# Designing a minibinder against a Roadblock/LAMTOR2 domain-containing protein

Target sequence: MPSAPRIQQSSQGPAEQLQTLLTGFRDRVDGVRGVAVADRSGLPVASSFDTRANILTITAMATMAVQSSQRVYQNLALTGPTDIVMVGPDSTVFVSTVAESQLSVIVVLEGFANLGLVRIEVERLSRELSEVLGL

Starting binder sequence: MLILKWVDDYSDEIKEVAEELAEEVEENPDIDFGLAHGTDEDGDLFFIFAFREDGEVKYSVFKAVN

Computed backbone of the complex, before any changes:
Amino acid sequence: MPSAPRIQQSSQGPAEQLQTLLTGFRDRVDGVRGVAVADRSGLPVASSFDTRANILTITAMATMAVQSSQRVYQNLALTGPTDIVMVGPDSTVFVSTVAESQLSVIVVLEGFANLGLVRIEVERLSRELSEVLGL
Amino acid sequence: MLILKWVDDYSDEIKEVAEELAEEVEENPDIDFGLAHGTDEDGDLFFIFAFREDGEVKYSVFKAVN
């Protein structure tokens, strides 16, 4: 058993803490239609979108893309991927795995995306998520 | 990093994979979406998403680029 709890007493519950992290991410990154966090099964843990989106569809498809691409890479004797960018005709979806694929961060971006900034800010968000969730 | 770019032109082999995936989704009402992957004769890797929109099954094809 761990000798010290990782759980931090705060005025917010875990769901509210996650929502705060997602809102902060969107404040720092322009052109984000939404951001979601999914567990290994593709079920949404948290999300923040401009409009009502089919969150379950988004997180399930992103998780399947991660799992399928990892199987392909394994068959090619390659490691990864940890990040996937899906470039559509009018939008871009950035997916990044967290804590050895225990979670995925999914970012839906309008049009042209600043992928450098997105990668940096997703790395920050991933660290924050790991801390809140004890991963 | 894996980059997947949407494409509107691809080989008959990839089209067949996409159509088989879409048929599987259409024939199984409890499946809302599916994903497949394949390579063409040039060795290029593709990912195919099939999904239900307004009662109609559609698909999108993405080419992996590096």
């Amino acid at each position: 058993m761990p000798s010290a709890p990782r759980i931090q007493q705060s005025s917010q519950g875990p769901a509210e803490q996650l929502q705060t992290l997602l809102t902060g991410f969107r404040d720092r990154v322009d052109g984000v239609r939404g951001v979601a966090v999914a567990d290994r099964s593709g079920l949404p843990v948290a999300s923040s979108f401009d409009t009502r989106a089919n969150i379950l569809t988004i997180t399930a498809m992103a998780t399947m893309a991660v799992q399928s691409s990892q199987r392909v890479y394994q068959n090619l004797a390659l490691t990864g991927p940890t990040d996937i960018v899906m470039v559509g005709p009018d939008s871009t979806v950035f997916v990044s795995t967290v804590a050895e694929s225990q979670l995925s961060v999914i970012v839906v971006l309008e049009g042209f995306a600043n992928l450098g900034l997105v990668r940096i800010e997703v790395e920050r968000l991933s660290r924050e998520l790991s801390e809140v969730l004890g991963l | 990093m894996l980059i997947l770019k949407w494409v509107d032109d691809y080989s008959d082999e990839i089209k067949e994979v996409a159509e088989e995936l879409a048929e599987e989704v259409e024939e199984n009402p409890d499946i809302d979406f599916g994903l497949a992957h394949g390579t063409d004769e040039d060795g290029d890797l593709f990912f195919i998403f099939a999904f239900r929109e307004d009662g109609e099954v559609k698909y999108s094809v993405f080419k992996a680029v590096n």

All structures and outcomes here are computed predictions, and none has been checked by experiment.

## Trial 1

L4->F + F47->D is predicted to make the binder far less sticky toward the target. In the starting design, L4 on strand 1 lies against target I84 and M86, and F47 on strand 3 covers the target helix at S68 and S69. The variant cannot be placed reliably. Crowding at position 4 or a buried charge at 47 could be responsible.

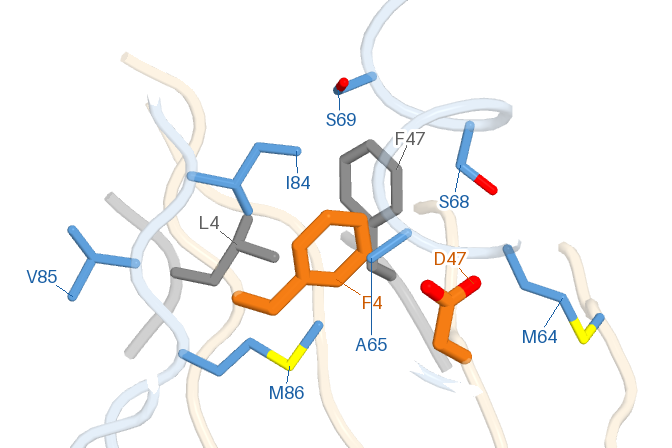
L4->F + F47->D, with old side chains gray, new ones orange and target residues, including S68, S69, I84 and M86, blue. Here and below, any dashes link polar atoms that lie close in one sampled model; only those that persist from model to model count as bonds in the text.

## Trial 2

With M1->I + F62->W, the binder is expected to bind more strongly than the running best, and both edits carry forward. I1 keeps methionine's contacts with target D83, V85 and R119. On strand 4, F62 reached only target M86, whereas the larger indole extends to V87 and G88. That wider coverage plausibly helps, although the edits are not separated.

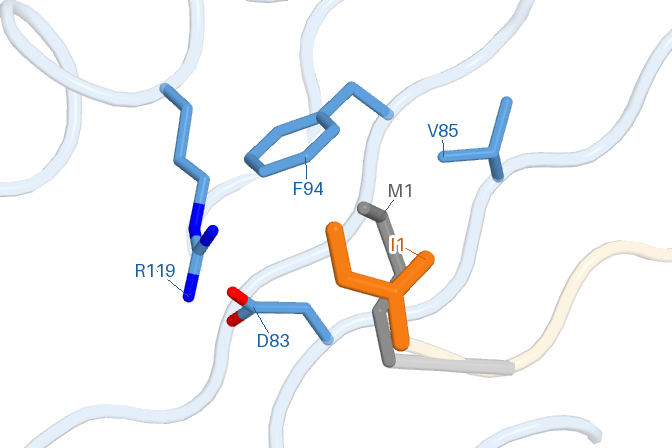
M1->I beside target D83, V85, F94 and R119.

## Trial 3

I1->R + L45->A brings a large predicted loss in complex formation, with no dependable binding mode. Arginine puts a positive charge where I1 touched target R119 as well as D83 and V85. Alanine cuts back the strand 3 leucine that met target V72. Either change could be costly.

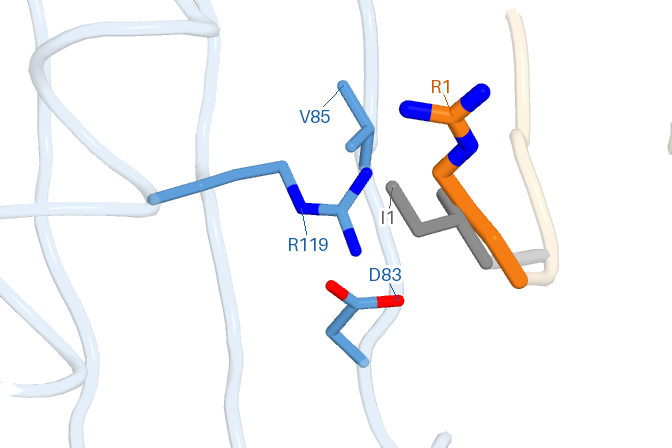
I1->R with target D83, V85 and R119.

## Trial 4

In the F47->N + S60->D variant, modelled recognition of the target is far poorer than in the running best. Binder F47 covered target S68, S69 and V72, while S60 on strand 4 had no consistent partner. The variant's placement is uncertain, but trading a broad ring for a small amide is the likelier cause.

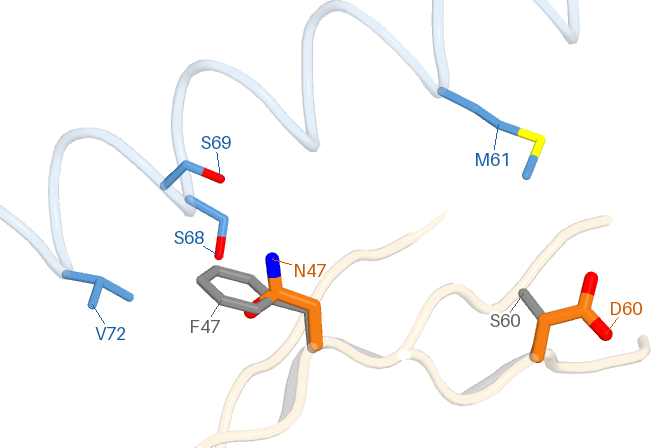
F47->N + S60->D with target M61, S68, S69 and V72.

## Trial 5

Relative to the running best, I3->Y + L4->A greatly weakens the predicted association, and no convincing complex emerges. Binder I3 only grazed target V85 and V87. L4 formed backbone hydrogen bonds with both and rested its side chain on I84 and M86. Alanine could still make those bonds, so the strand pairing may need hydrophobic support too.

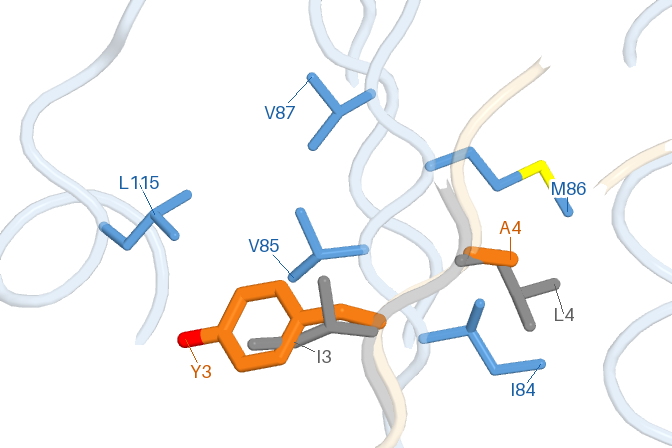
I3->Y + L4->A along target I84, V85, M86 and V87.

## Trial 6

L2->I + L4->V renders the binder far less sticky in the prediction. Binder L2 contacted target P81 and I84 and paired its backbone with D83 and V85, and L4 continued that pairing. Both replacements are hydrophobic and suit strands, yet the variant finds no reliable position. Leucine's reach and shape may matter at one or both sites.

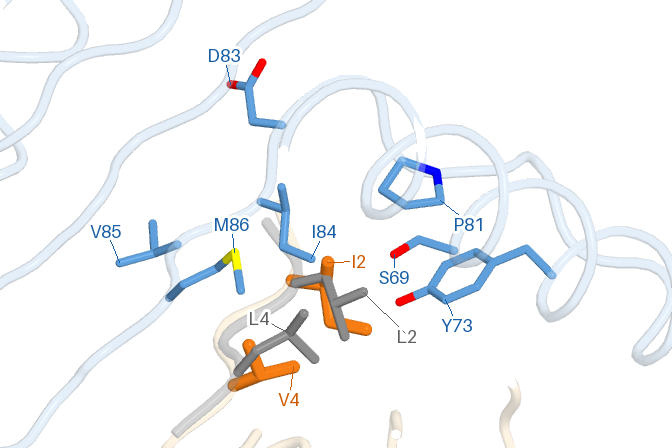
L2->I + L4->V near target P81, D83, I84, V85 and M86.

## Trial 7

With F33->V + G34->K, the binder is predicted to bind much more strongly, and it becomes the running best. On strand 2, valine keeps phenylalanine's contacts with target A60 and M64 but gives up T57, which binder F51 takes over. K34, like the glycine, only brushes target M64.

Binder H37 gains a hydrogen bond to target S68, while binder K5 and F47 lose contact with target V87 and V72, respectively. The smaller residue at 33 may let the sheet settle better against the helix, or replacing glycine may steady the strand.

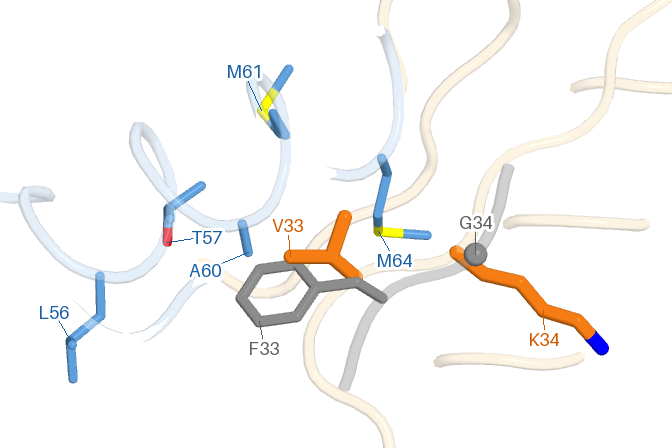
F33->V + G34->K with target T57, A60, M61 and M64.

## Trial 8

For I1->V + F49->M, the computed consequence is a large loss in complex formation. V1 only skims target D83 and V85, where isoleucine sat firmly. On strand 3, F49 lay against target M61 and A65; methionine keeps M61 but exchanges A65 for M86. Both replacements may fill their sites less well.

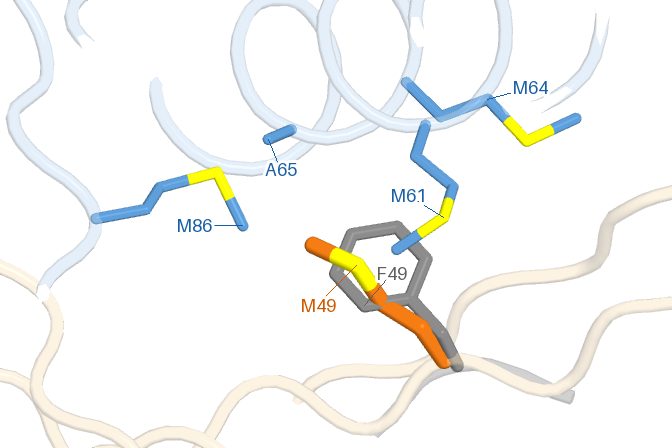
F49->M among target M61, M64, A65 and M86.

## Trial 9

In the F49->M + W62->L variant, predicted recognition is far poorer, with no trustworthy placement. The binder loses one ring that met target M61 and A65 and another that spanned M86 to G88. Hydrophobic character alone apparently cannot replace this pair of aromatic surfaces.

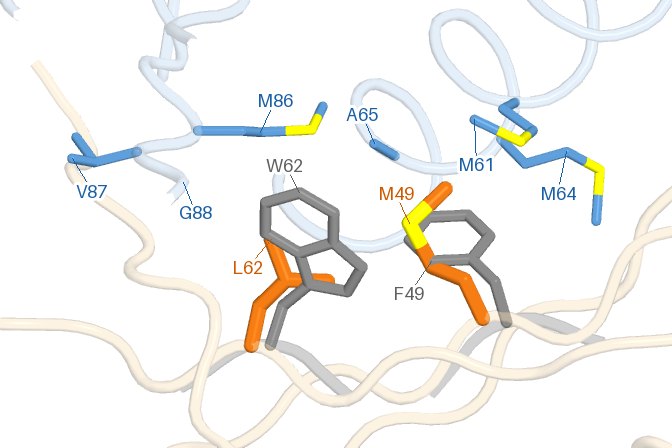
F49->M + W62->L with target M61, A65, M86, V87 and G88.

## Trial 10

A36->S + W62->F weakens the modelled association relative to the running best. Binder position 36 has no lasting target contact as either residue. Phenylalanine at 62 retains target M86 but lets go of V87 and G88. This supports the reading of trial 2, though serine could also affect the binder's fold.

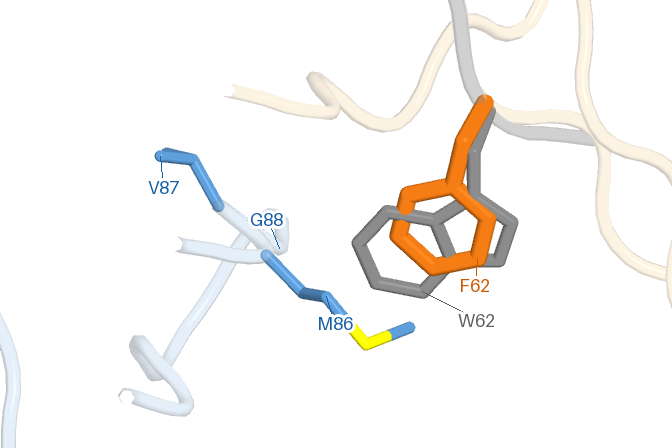
W62->F beside target M86, V87 and G88.

## Trial 11

F49->Y + E53->D leaves predicted stickiness about the same, so neither edit is kept. Y49 stays against target M61, hydrogen-bonds to its backbone and swaps A65 for M86. D53 loses a faint contact with target N54, and binder L35 and H37 lose their interactions with target S68. A ring at 49 seems to tolerate the added hydroxyl, with gains and losses perhaps cancelling.

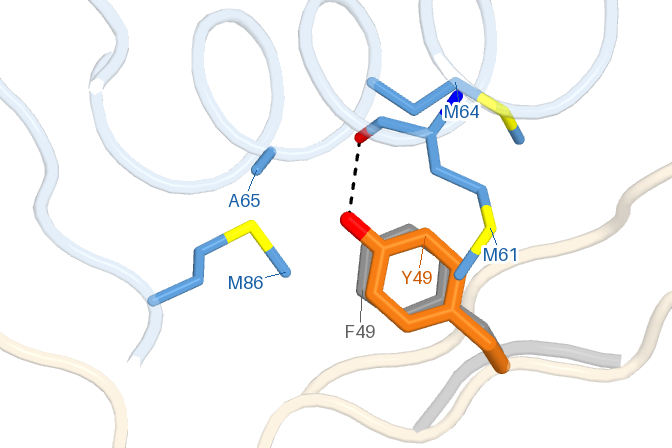
F49->Y among target M61, M64, A65 and M86.

## Trial 12

With L35->G + H37->E, the binder is expected to bind more strongly than the running best, and both edits carry forward. Glycine largely gives up leucine's contacts with target M64 and S68. Further along strand 2, E37 preserves histidine's hydrogen bond to target S68 and contact with V72, nestles against S68 and adds a salt bridge to R71.

Binder L45 and F47 also regain target V72. The charge pair is an attractive explanation, but removing the leucine may help make room for it.

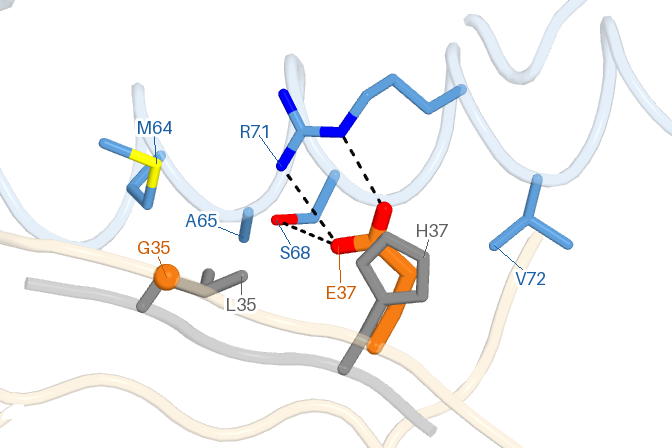
L35->G + H37->E with target M64, S68, R71 and V72.

## Trial 13

I3->Q + F47->P produces a large loss in computed complex formation. Q3 makes firmer contact with target V87 than isoleucine did. However, where F47 covered target S68, S69 and V72, proline scarcely reaches S68, and binder L2 and L4 both lose target I84. Proline lacks a backbone NH, so it probably distorts strand 3 as well.

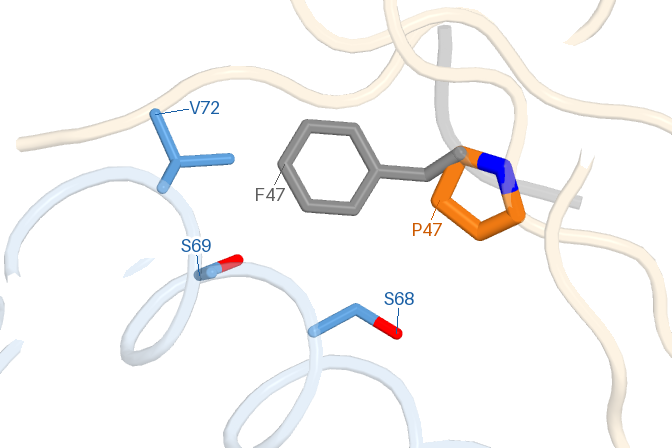
F47->P opposite target S68, S69 and V72.

## Trial 14

In the L4->A + E37->R variant, recognition is predicted to be far poorer, and the binding mode is unresolved. Alanine again removes the side chain that met target I84 and M86. Arginine replaces the acidic partner of target R71 with a like charge. Lost packing and repulsion could both contribute.

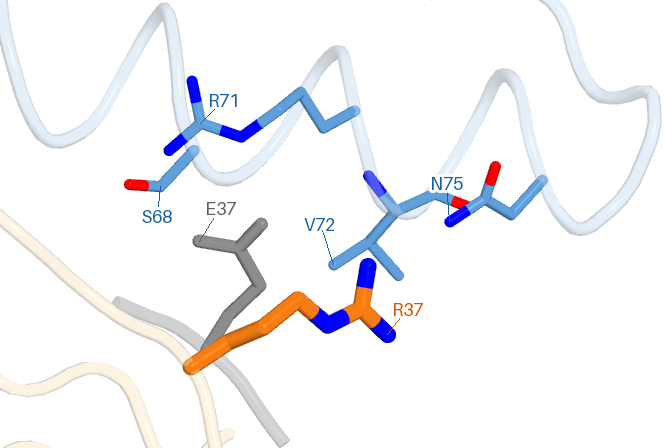
E37->R, laid onto the earlier design's pose, with target S68, R71, V72 and N75.

## Trial 15

Relative to the running best, G35->Y + W62->Y greatly weakens the predicted association. Y35 gains contact with target M64 and S68 and hydrogen-bonds to R71, but binder E37 loses its packing against target S68 and V72, and F47 loses V72 too. Y62 reaches only target M86. Bulk at 35 may displace useful neighbours, compounding the reduced coverage at 62.

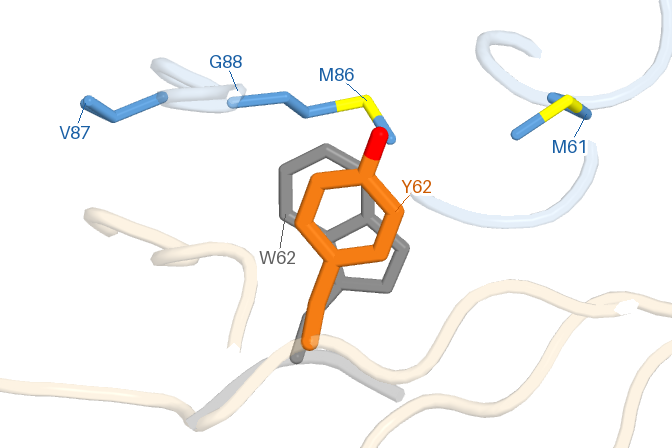
W62->Y with target M61, M86, V87 and G88.

## Trial 16

D54->T + W62->M is modelled as making the binder far less sticky. In a binder loop, T54 loses aspartate's glancing contact with target N54, and nearby R52 loses its backbone hydrogen bond to target T57. M62 holds target M86 but not V87 or G88. Either set of losses could explain the result.

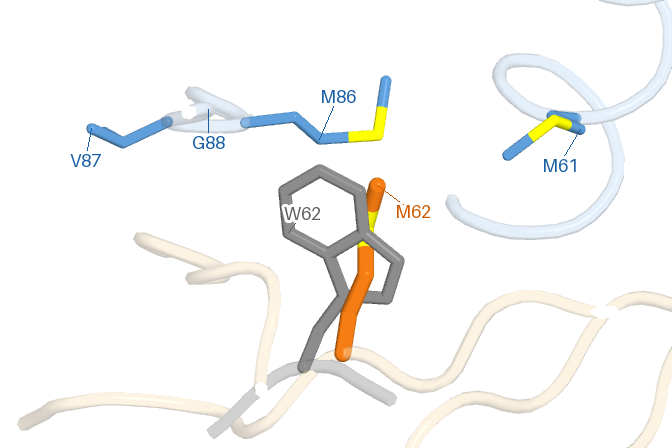
W62->M with target M61, M86, V87 and G88.

## What this target wants from a binder

The best design overall comes from trial 12 and is predicted to bind far better than the start. It carries M1->I + F33->V + G34->K + L35->G + H37->E + F62->W.

Final binder sequence: ILILKWVDDYSDEIKEVAEELAEEVEENPDIDVKGAEGTDEDGDLFFIFAFREDGEVKYSVWKAVN

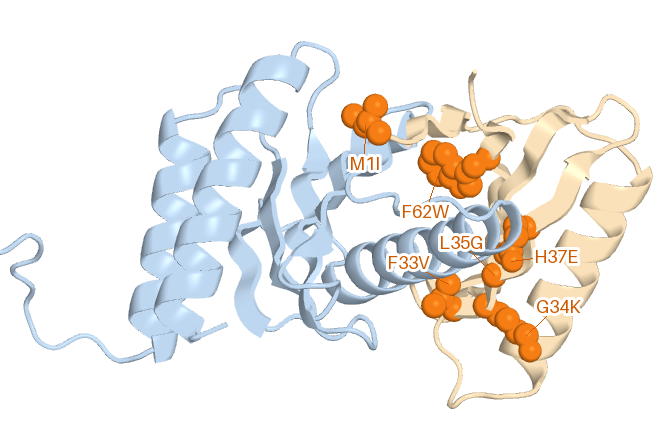
The final complex, with the target pale blue, the binder pale orange and side chains that differ from the start as orange spheres.

The predictions favor a binder sheet that pairs with the target strand from D83 to V87 and covers the adjacent helix. Binder L2, L4 and W6 supply the backbone hydrogen bonds, with both leucines against target I84 and I1 beside target D83 and V85. Tryptophan is favored at binder position 62, as the only residue tried there that is modelled as spanning target M86 to G88.

Against the helix, the predictions favor aromatic rings at binder positions 47 and 49, leucine at 45 against target V72, and glutamate at 37 facing target S68 and R71. Binder F51 and R52 hold target T57. Smaller residues do well at 33 and 35, in combination with K34 and E37.

They disfavor variants that reshape the strand 1 leucines, put a polar residue or proline at 47, place methionine at 49, shrink W62, or introduce arginine at 1 or 37. Because all edits come in pairs, each preference for a single position remains an inference.